The target was the bacterial DNA mismatch repair protein Vsr.

Target sequence: MRSQARSDTAPELELRRELHRRGLRYRVGLRVPGRPRRTIDIAFPARKVAVFVDGCFWHRCPVHSVPAKNNASWWAAKLDGNVARDAETSAVLESDGWLVLRVWEHEPVRTAAERVSAAWAERG

Starting minibinder sequence: PLTADEALAELDRRLREEPPSVAEAEALASEVLDAFEDSGDRHRVMREVRRIMDAHNERREAQ

The predicted pose of the binder on its target:
């Protein structure tokens, strides 16, 4: 559950703390080129690695996203819009040479941090 | 223009005080979601809209 524009979500904060503990220096809230209101949750600009922490419900997590009991068709359309928005953001960044990594908020923090660290090292 | 908190409070008020049809409730909620689609509050707004809509539906089912 959560926006990538704000750096105060609990799962995002836990990942940021773990990355900091591992000595990885990141930026938060870096703007996506050509999308003035969209930001990267956790960015490594020097290596062009962009990390998004996706909320399980809002981004159609295959494990935790279930059809809403009320207003199901309406919610499905809204969630499909989120998935399309995610894909567009990733495509824009990839076209600008960024490696885009999306992690689910349900992933154990250490597992997510290992994925981020590996991506960061690969771009080094 | 309304802040996210003002828009959410207004949606909640409208649904409680003068309960609309399902379609109108969805239209009102859509206006709020669209207004904050690119906001840093987007996911918080989506969560709160879900809570408000679920409460509305629970009230209707209890009637």
């Amino acid at each position: 559950m959560r926006s990538q524009a704000r750096s105060d979500t609990a799962p995002e904060l836990e990942l940021r703390r773990e990355l900091h503990r591992r000595g990885l220096r990141y930026r938060v809230g870096l703007r996506v080129p050509g999308r003035p209101r969209r930001t990267i949750d956790i960015a490594f600009p020097a290596r062009k690695v962009a990390v998004f922490v996706d909320g399980c419900f809002w981004h159609r997590c295959p494990v935790h996203s279930v059809p809403a009991k009320n207003n199901a068709s309406w919610w499905a359309a809204k969630l499909d819009g989120n998935v399309a928005r995610d894909a567009e953001t990733s495509a824009v960044l990839e076209s600008d040479g960024w490696l885009v990594l999306r992690v689910w908020e349900h992933e154990p923090v250490r597992t997510a941090a290992e994925r981020v660290s590996a991506a960061w090292a690969e771009r080094g | 223009p309304l802040t996210a908190d003002e828009a959410l409070a207004e949606l909640d008020r409208r649904l409680r005080e003068e309960p609309p049809s399902v379609a109108e409730a969805e239209a009102l909620a859509s206006e709020v979601l669209d207004a904050f689609e690119d906001s840093g509050d987007r996911h918080r707004v989506m969560r709160e809209v879900r809570r408000i809509m679920d409460a509305h539906n629970e009230r209707r089912e209890a009637q």

All structures and changes in binding described here were computed predictions, not laboratory measurements.

Trial 1 introduced Pro19→Lys + Glu37→Val + Asn57→Ser into the starting binder, and predicted affinity rose. In the loop before helix 3, Val37 packed against target Arg85, which the glutamate had only grazed. Ser57, in helix 3, stayed against target Asn70 but lacked the asparagine's hydrogen bond to target Asn71, while loop position 19 made no lasting contact. Better loop packing may have outweighed the lost bond. This design became the template for subsequent changes.

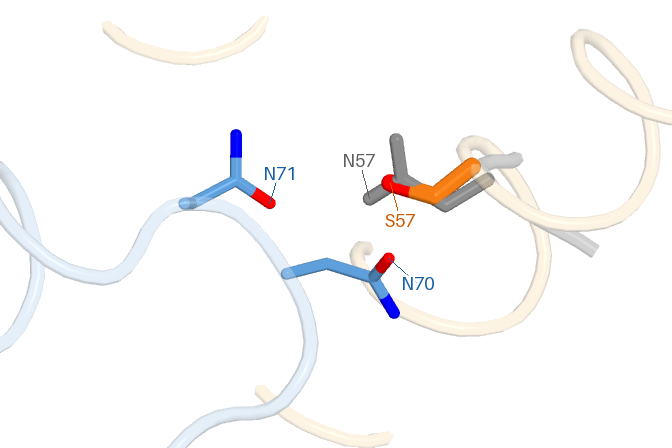
Asn57→Ser beside target Asn70 and Asn71, with the old side chain gray, the new one orange and target residues blue. Dashes in these pictures mark polar contacts in a single prediction; some don't hold up in repeat predictions, and the text doesn't count them.

Trial 2, His43→Ile + Arg47→Leu + Asp54→Leu in helix 3, gave a large predicted loss. Ile43 and Leu47 both lay against target Trp58, but the hydrogen bonds from His43 to target His59 and from Asp54 to target Asn70 disappeared, and the binder shifted. Aliphatic side chains cannot form such bonds, and their packing apparently did not compensate.

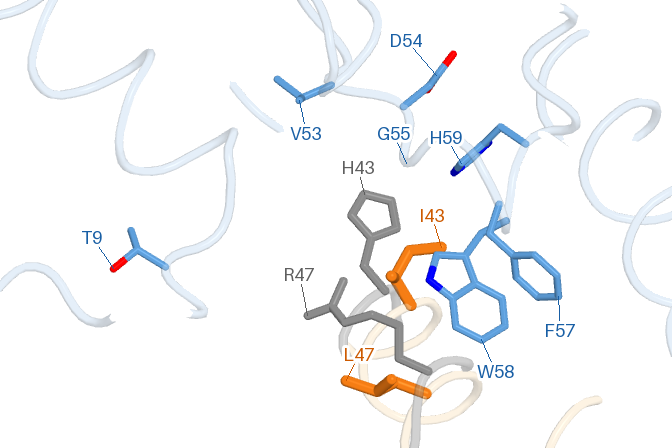
His43→Ile and Arg47→Leu near target Phe57, Trp58 and His59.

With Ser30→Asn + Val49→Ile + Asp54→Glu in trial 3, predicted affinity fell sharply. In the template, Ser30 of helix 2 hydrogen-bonded to target Trp74 and Lys78, Val49 touched target Trp75, and Asp54 bonded to target Asn70. Each replacement was larger, so crowding was plausible, but the variant could not be placed reliably on the target.

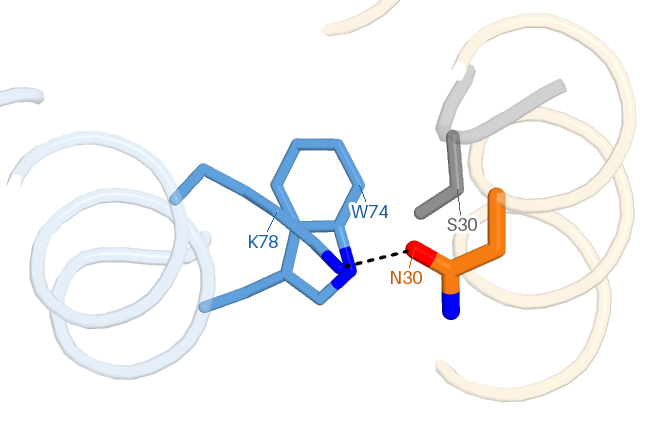
Ser30→Asn beside target Trp74 and Lys78.

Trial 4 combined Ala29→Ile + Asp38→Gln + His43→Val and also produced a large predicted loss. No dependable binding arrangement emerged. The changes added bulk where Ala29 had met target Trp74, removed the charge pairing Asp38 with target Arg38, and eliminated the ring that had bonded to target His59. Any of these could have contributed.

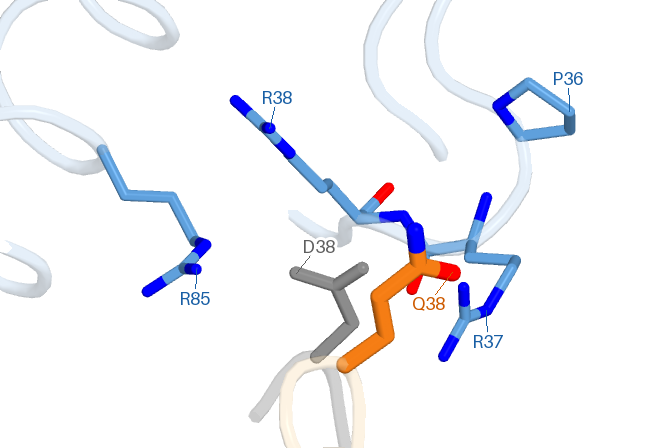
Asp38→Gln, overlaid on the template's pose, near target Arg37, Arg38 and Arg85.

In trial 5, Arg44→Pro + Arg47→Gly + Asp54→Arg lowered predicted affinity greatly, again leaving the binder's placement uncertain. Neither original arginine had held a lasting target contact, but proline and glycine probably destabilized helix 3. The charge reversal at position 54 may also have disrupted its bond to target Asn70.

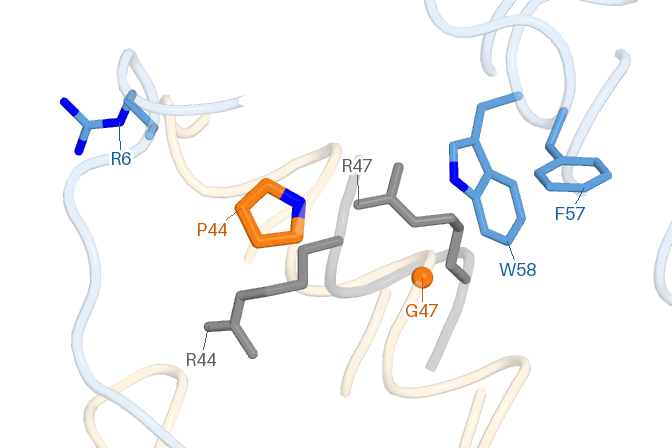
Arg47→Gly and Arg44→Pro near target Arg6, Phe57 and Trp58.

Met53→Gln + Ser57→Thr + Glu61→Trp, in trial 6, brought a predicted loss. Whereas Met53 had only brushed target Asn71, Gln53 lay against target Trp74 and hydrogen-bonded to target Trp75. Farther along helix 3, positions 57 and 61 met target Asn70 much as before. The contacts did not explain the decline.

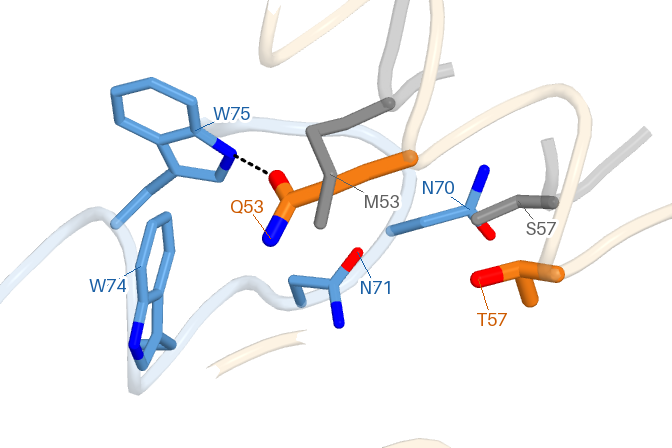
Met53→Gln and Ser57→Thr with target Asn70, Asn71, Trp74 and Trp75.

Trial 7, Arg42→Lys + Arg44→Val + Arg50→Lys, left predicted affinity about the same. Lys42 lost the arginine's salt bridge to target Asp41, and position 44 remained free of the target. Lys50 gave up hydrogen bonds to the target backbone at Val66 and Pro67, but stayed on target Trp75 and reached target Phe57, perhaps offsetting those losses. The template was retained.

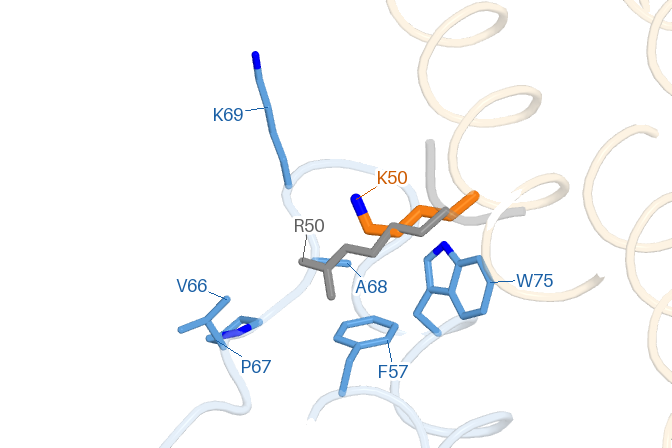
Arg50→Lys among target Phe57, Val66, Pro67 and Trp75.

Trial 8 tested Glu26→Tyr + Arg44→Gln + Ser57→His, and predicted affinity held roughly level. In helix 2, Tyr26 replaced a hydrogen bond to target Asn71 with packing and remained against target Trp74. His57 still met target Asn70, and Gln44 hardly reached the target. Binder Asp34 gained a salt bridge to target Lys78 as Ala29 and Ser30 lost contacts with target Trp74, possibly an even exchange. The changes were not kept.

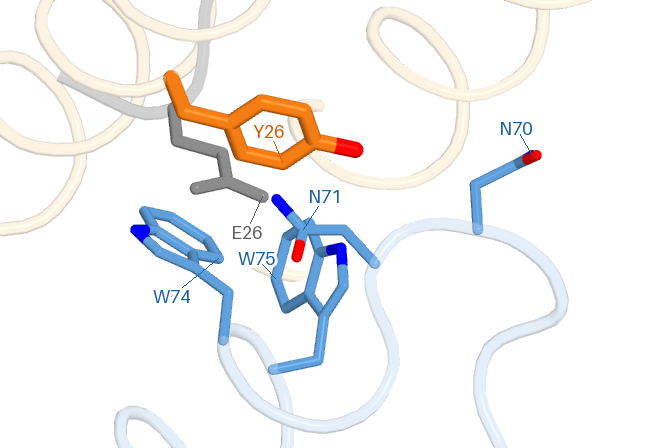
Glu26→Tyr beside target Asn71 and Trp74.

In trial 9, Ala7→Ser + Gly40→Pro + His43→Asn yielded a predicted gain. His43 had contacted target Trp58 and His59, whereas Asn43 hydrogen-bonded to the target backbone at Val53 and Gly55. A compact amide, both donor and acceptor, suits exposed backbone. Ser7 in helix 1 and Pro40 made no persistent target contact, although proline may have stiffened the loop, so the gain could not be assigned to Asn43 alone. All three changes entered the template.

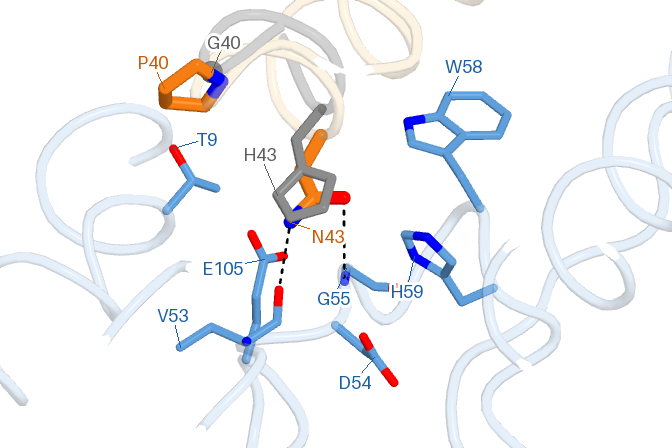
His43→Asn and Gly40→Pro near target Val53, Gly55, Trp58 and His59.

Trial 10, Arg44→Gln + Val49→Phe + Asp54→Gln, caused a steep fall in predicted affinity. Gln44 withdrew from target Arg6, ending both packing and a like-charge approach, and Gln54 lost the bond to target Asn70. Phe49 touched target Trp74 as well as Trp75, but the missing bond or the ring's bulk may have mattered more.

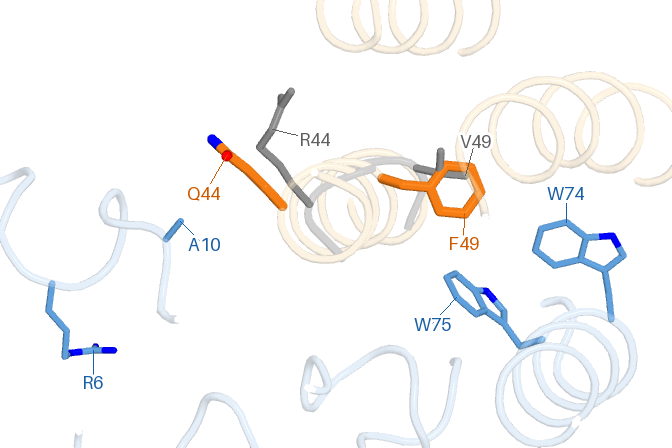
Val49→Phe and Arg44→Gln with target Arg6, Trp74 and Trp75.

Asp34→Gln + Arg47→Leu + Ser57→Thr led to a large predicted loss in trial 11. In the current template, Asp34 formed a salt bridge with target Lys78, and Arg47 with target Glu105. The neutral replacements removed both, a likely cost, and the binder moved. Leu47 settled on target Phe57 instead of Trp58, while Thr57 stayed against target Asn70.

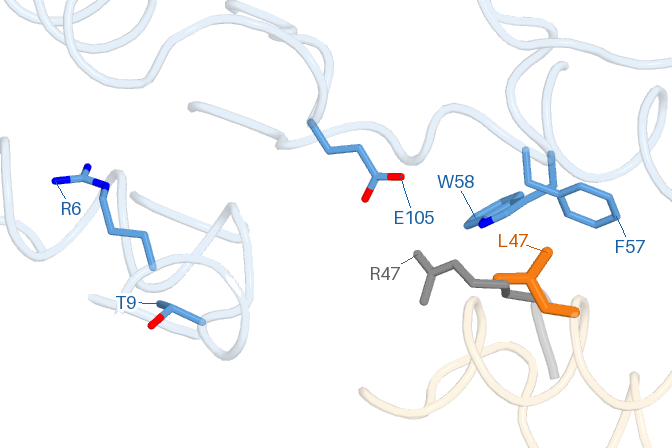
Arg47→Leu near target Phe57, Trp58 and Glu105.

Trial 12 introduced Val37→Tyr + Met46→Asp + Arg47→Trp, and predicted affinity fell far below the template's. Tyr37 added a hydrogen bond to target Asp86, and Trp47 replaced the salt bridge to target Glu105 with a hydrogen bond. Met46 had packed among target Trp58, Trp75 and Asn82, of which Asp46 kept only Trp58. Placing a carboxylate in these largely aromatic surroundings was probably unfavorable.

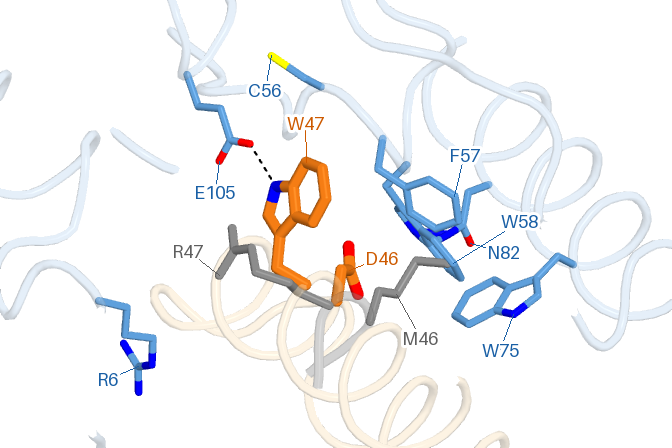
Arg47→Trp and Met46→Asp with target Phe57, Trp58, Trp75 and Glu105.

With Arg42→Pro + Met46→Gly + Arg47→His, trial 13 showed a predicted loss. The salt bridges to target Asp41 and Glu105 vanished, and Gly46, lacking a side chain, only skimmed target Phe57, Trp58 and Trp75. The binder repositioned, and new hydrogen bonds, including one from Asn43 to target Glu105, seemed insufficient to compensate.

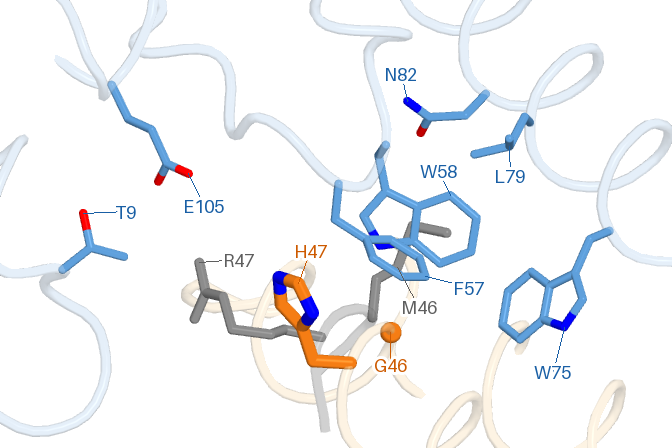
Met46→Gly and Arg47→His near target Phe57, Trp58, Trp75 and Glu105.

In trial 14, Glu26→Leu + Glu48→Leu + Arg50→Lys reduced predicted affinity sharply. Leu26 lay against target Asn71 and Trp74 without the former hydrogen bond, Leu48 remained off the interface, and Lys50 exchanged target Ala68 for Trp58. The binder's placement changed, but these modest contact differences did not account for so large a drop.

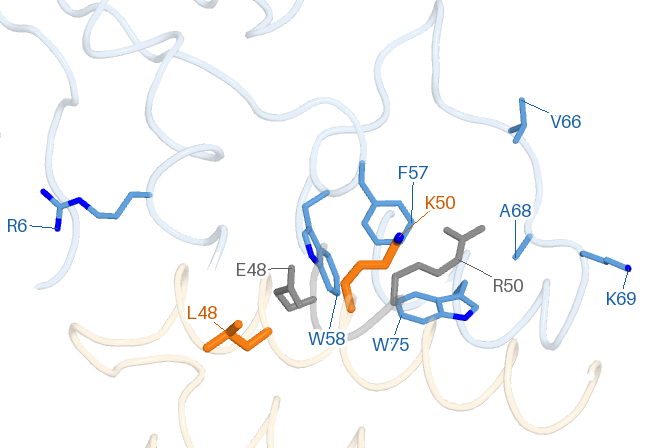
Arg50→Lys and Glu48→Leu with target Phe57, Trp58, Ala68 and Trp75.

Trial 15, Glu48→Thr + Val49→Glu + Arg50→Lys, resulted in a predicted loss. Thr48 made no lasting contact, and Lys50 kept the arginine's packing partners while adding target Trp58. Glu49 scarcely reached target Trp75, against which valine had rested, suggesting that a charged group suited this ring poorly. Salt bridges to target Lys78 and Asp41 were also lost.

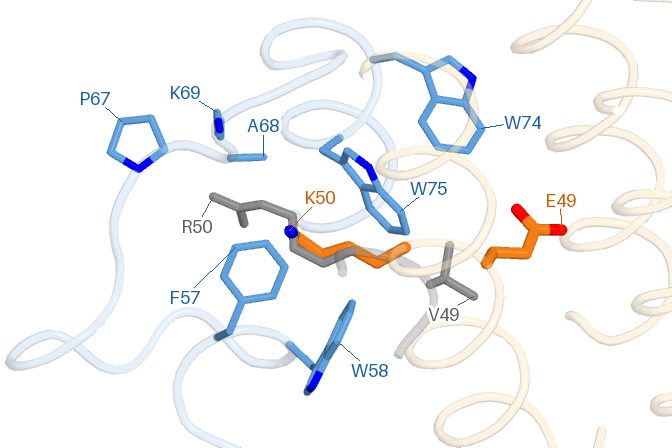
Arg50→Lys and Val49→Glu near target Phe57, Trp58, Trp74 and Trp75.

Ser30→Gln + Asp38→Glu + Arg44→Leu, in trial 16, gave a large predicted loss. Gln30 still hydrogen-bonded to target Lys78 but no longer to Trp74. Glu38 kept the salt bridge to target Arg85 but lost that to target Arg38, while Leu44 stayed against target Arg6. The longer side chains at 30 and 38 may have misplaced otherwise suitable polar groups.

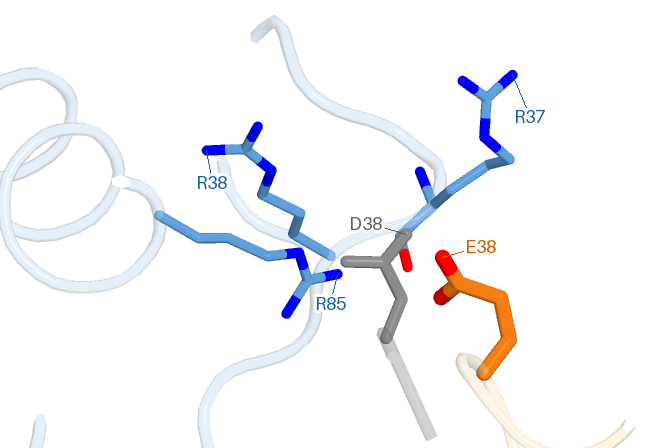
Asp38→Glu beside target Arg37, Arg38 and Arg85.

Trial 17 combined Thr3→Ser + Glu26→Leu + Met46→Ala, and predicted affinity rose. Ser3 lay outside the interface, and Leu26 again traded the bond to target Asn71 for packing. Ala46 gave up target Trp75 and Asn82 and sat against target Phe57 and Trp58. Binder Leu33 now reached target Trp58, and binder Asp38 and Arg42 gained hydrogen bonds to target Thr39 and Val53, respectively. Alanine may have allowed closer seating while keeping a nonpolar contact that glycine and aspartate supplied poorly, though its effect was not isolated. This design became the template.

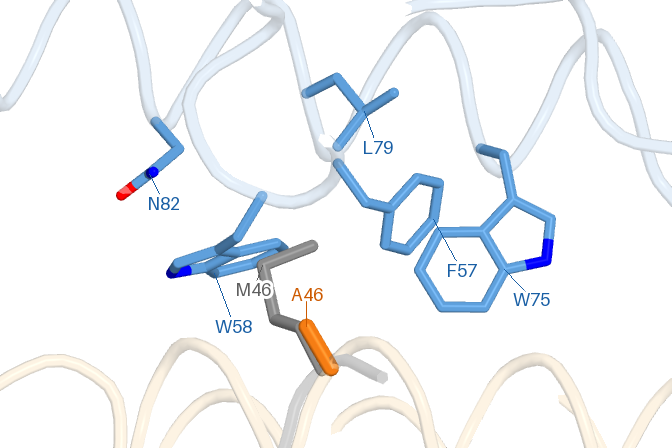
Met46→Ala among target Phe57, Trp58, Trp75 and Asn82.

In trial 18, Val37→Glu + Asp38→Leu + Ser57→Tyr produced a large predicted loss. Glu37 lost the valine's packing against target Trp58 and Arg85, and Leu38 lost both the salt bridge to target Arg85 and the backbone bond to target Thr39. Tyr57 hydrogen-bonded to target Asn71, apparently too little to offset the loosened loop.

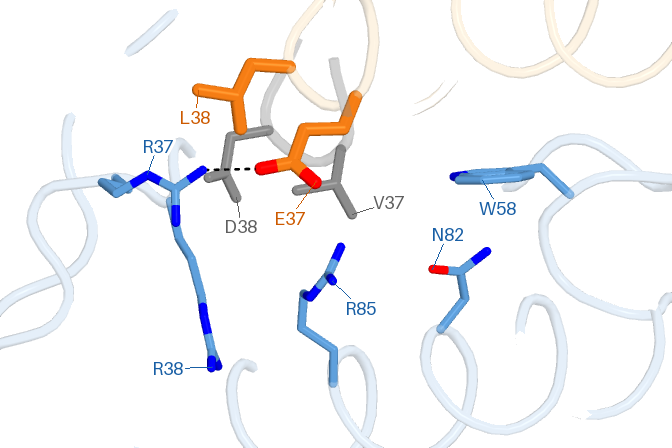
Asp38→Leu and Val37→Glu near target Arg37, Arg38, Trp58 and Arg85.

Trial 19 tested Arg42→Lys + Glu58→Asp + Glu61→Asp, and predicted affinity fell. Asp58 preserved a salt bridge to target Lys69, and position 61 lost only a marginal contact. Lys42 still touched target Trp58 but lacked the arginine's bonds to target Asp41, Val53 and His59. Lysine had been tolerated in trial 7, so the branched guanidinium may have mattered more once this network had formed. The changes were discarded.

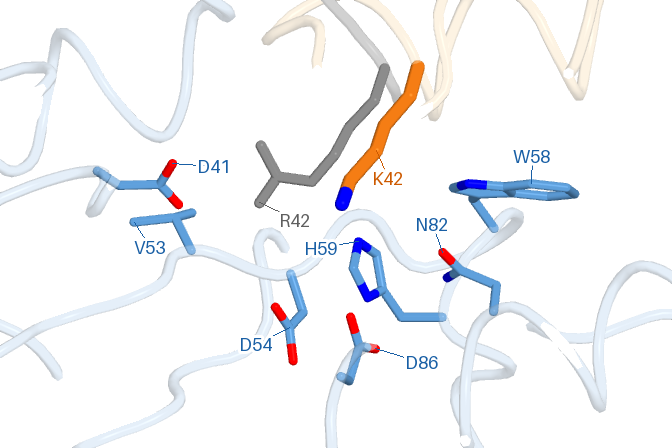
Arg42→Lys with target Asp41, Val53, Trp58 and His59.

The best design was that of trial 17, which carried the changes from trials 1, 9 and 17 and showed a large predicted gain over the starting binder.

Final sequence: PLSADESLAELDRRLREEKPSVAEALALASEVLDAFVDSPDRNRVAREVRRIMDAHSERREAQ

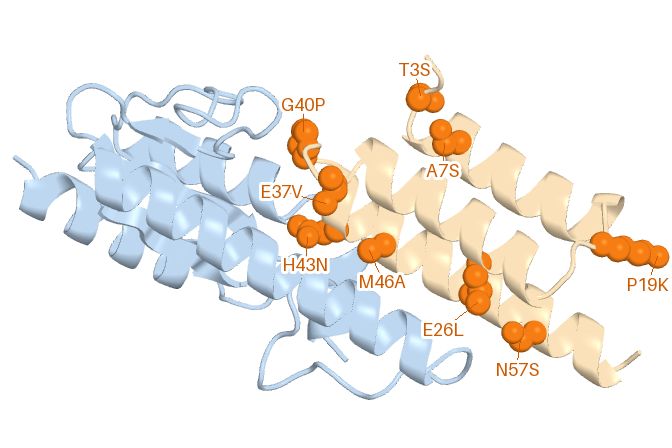
The final complex, with the target pale blue, the binder pale orange and side chains that differ from the start as orange spheres.

Overall, the predictions favored compact nonpolar packing on the target's aromatic surface (Phe57, Trp58, Trp74 and Trp75), bordered by well-matched polar groups, although grouped changes left each individual preference an inference. Binder Leu26, Ala29, Leu33, Val37, Ala46 and Val49 covered that surface together with the long side chain of Arg50. Short polar residues suited positions 30, 43 and 54, with serine facing target Lys78, asparagine the target backbone at Val53 and Gly55, and aspartate target Asn70. Complementary charges paired binder Asp38 with target Arg85, Arg42 with target Asp41, Arg47 with target Glu105, and Glu58 with target Lys69. The predictions argued against lengthening residues 30, 38 or 54, removing the charge at 38 or 47, placing acids at 46 or 49, enlarging Val49, and introducing proline or glycine into helix 3.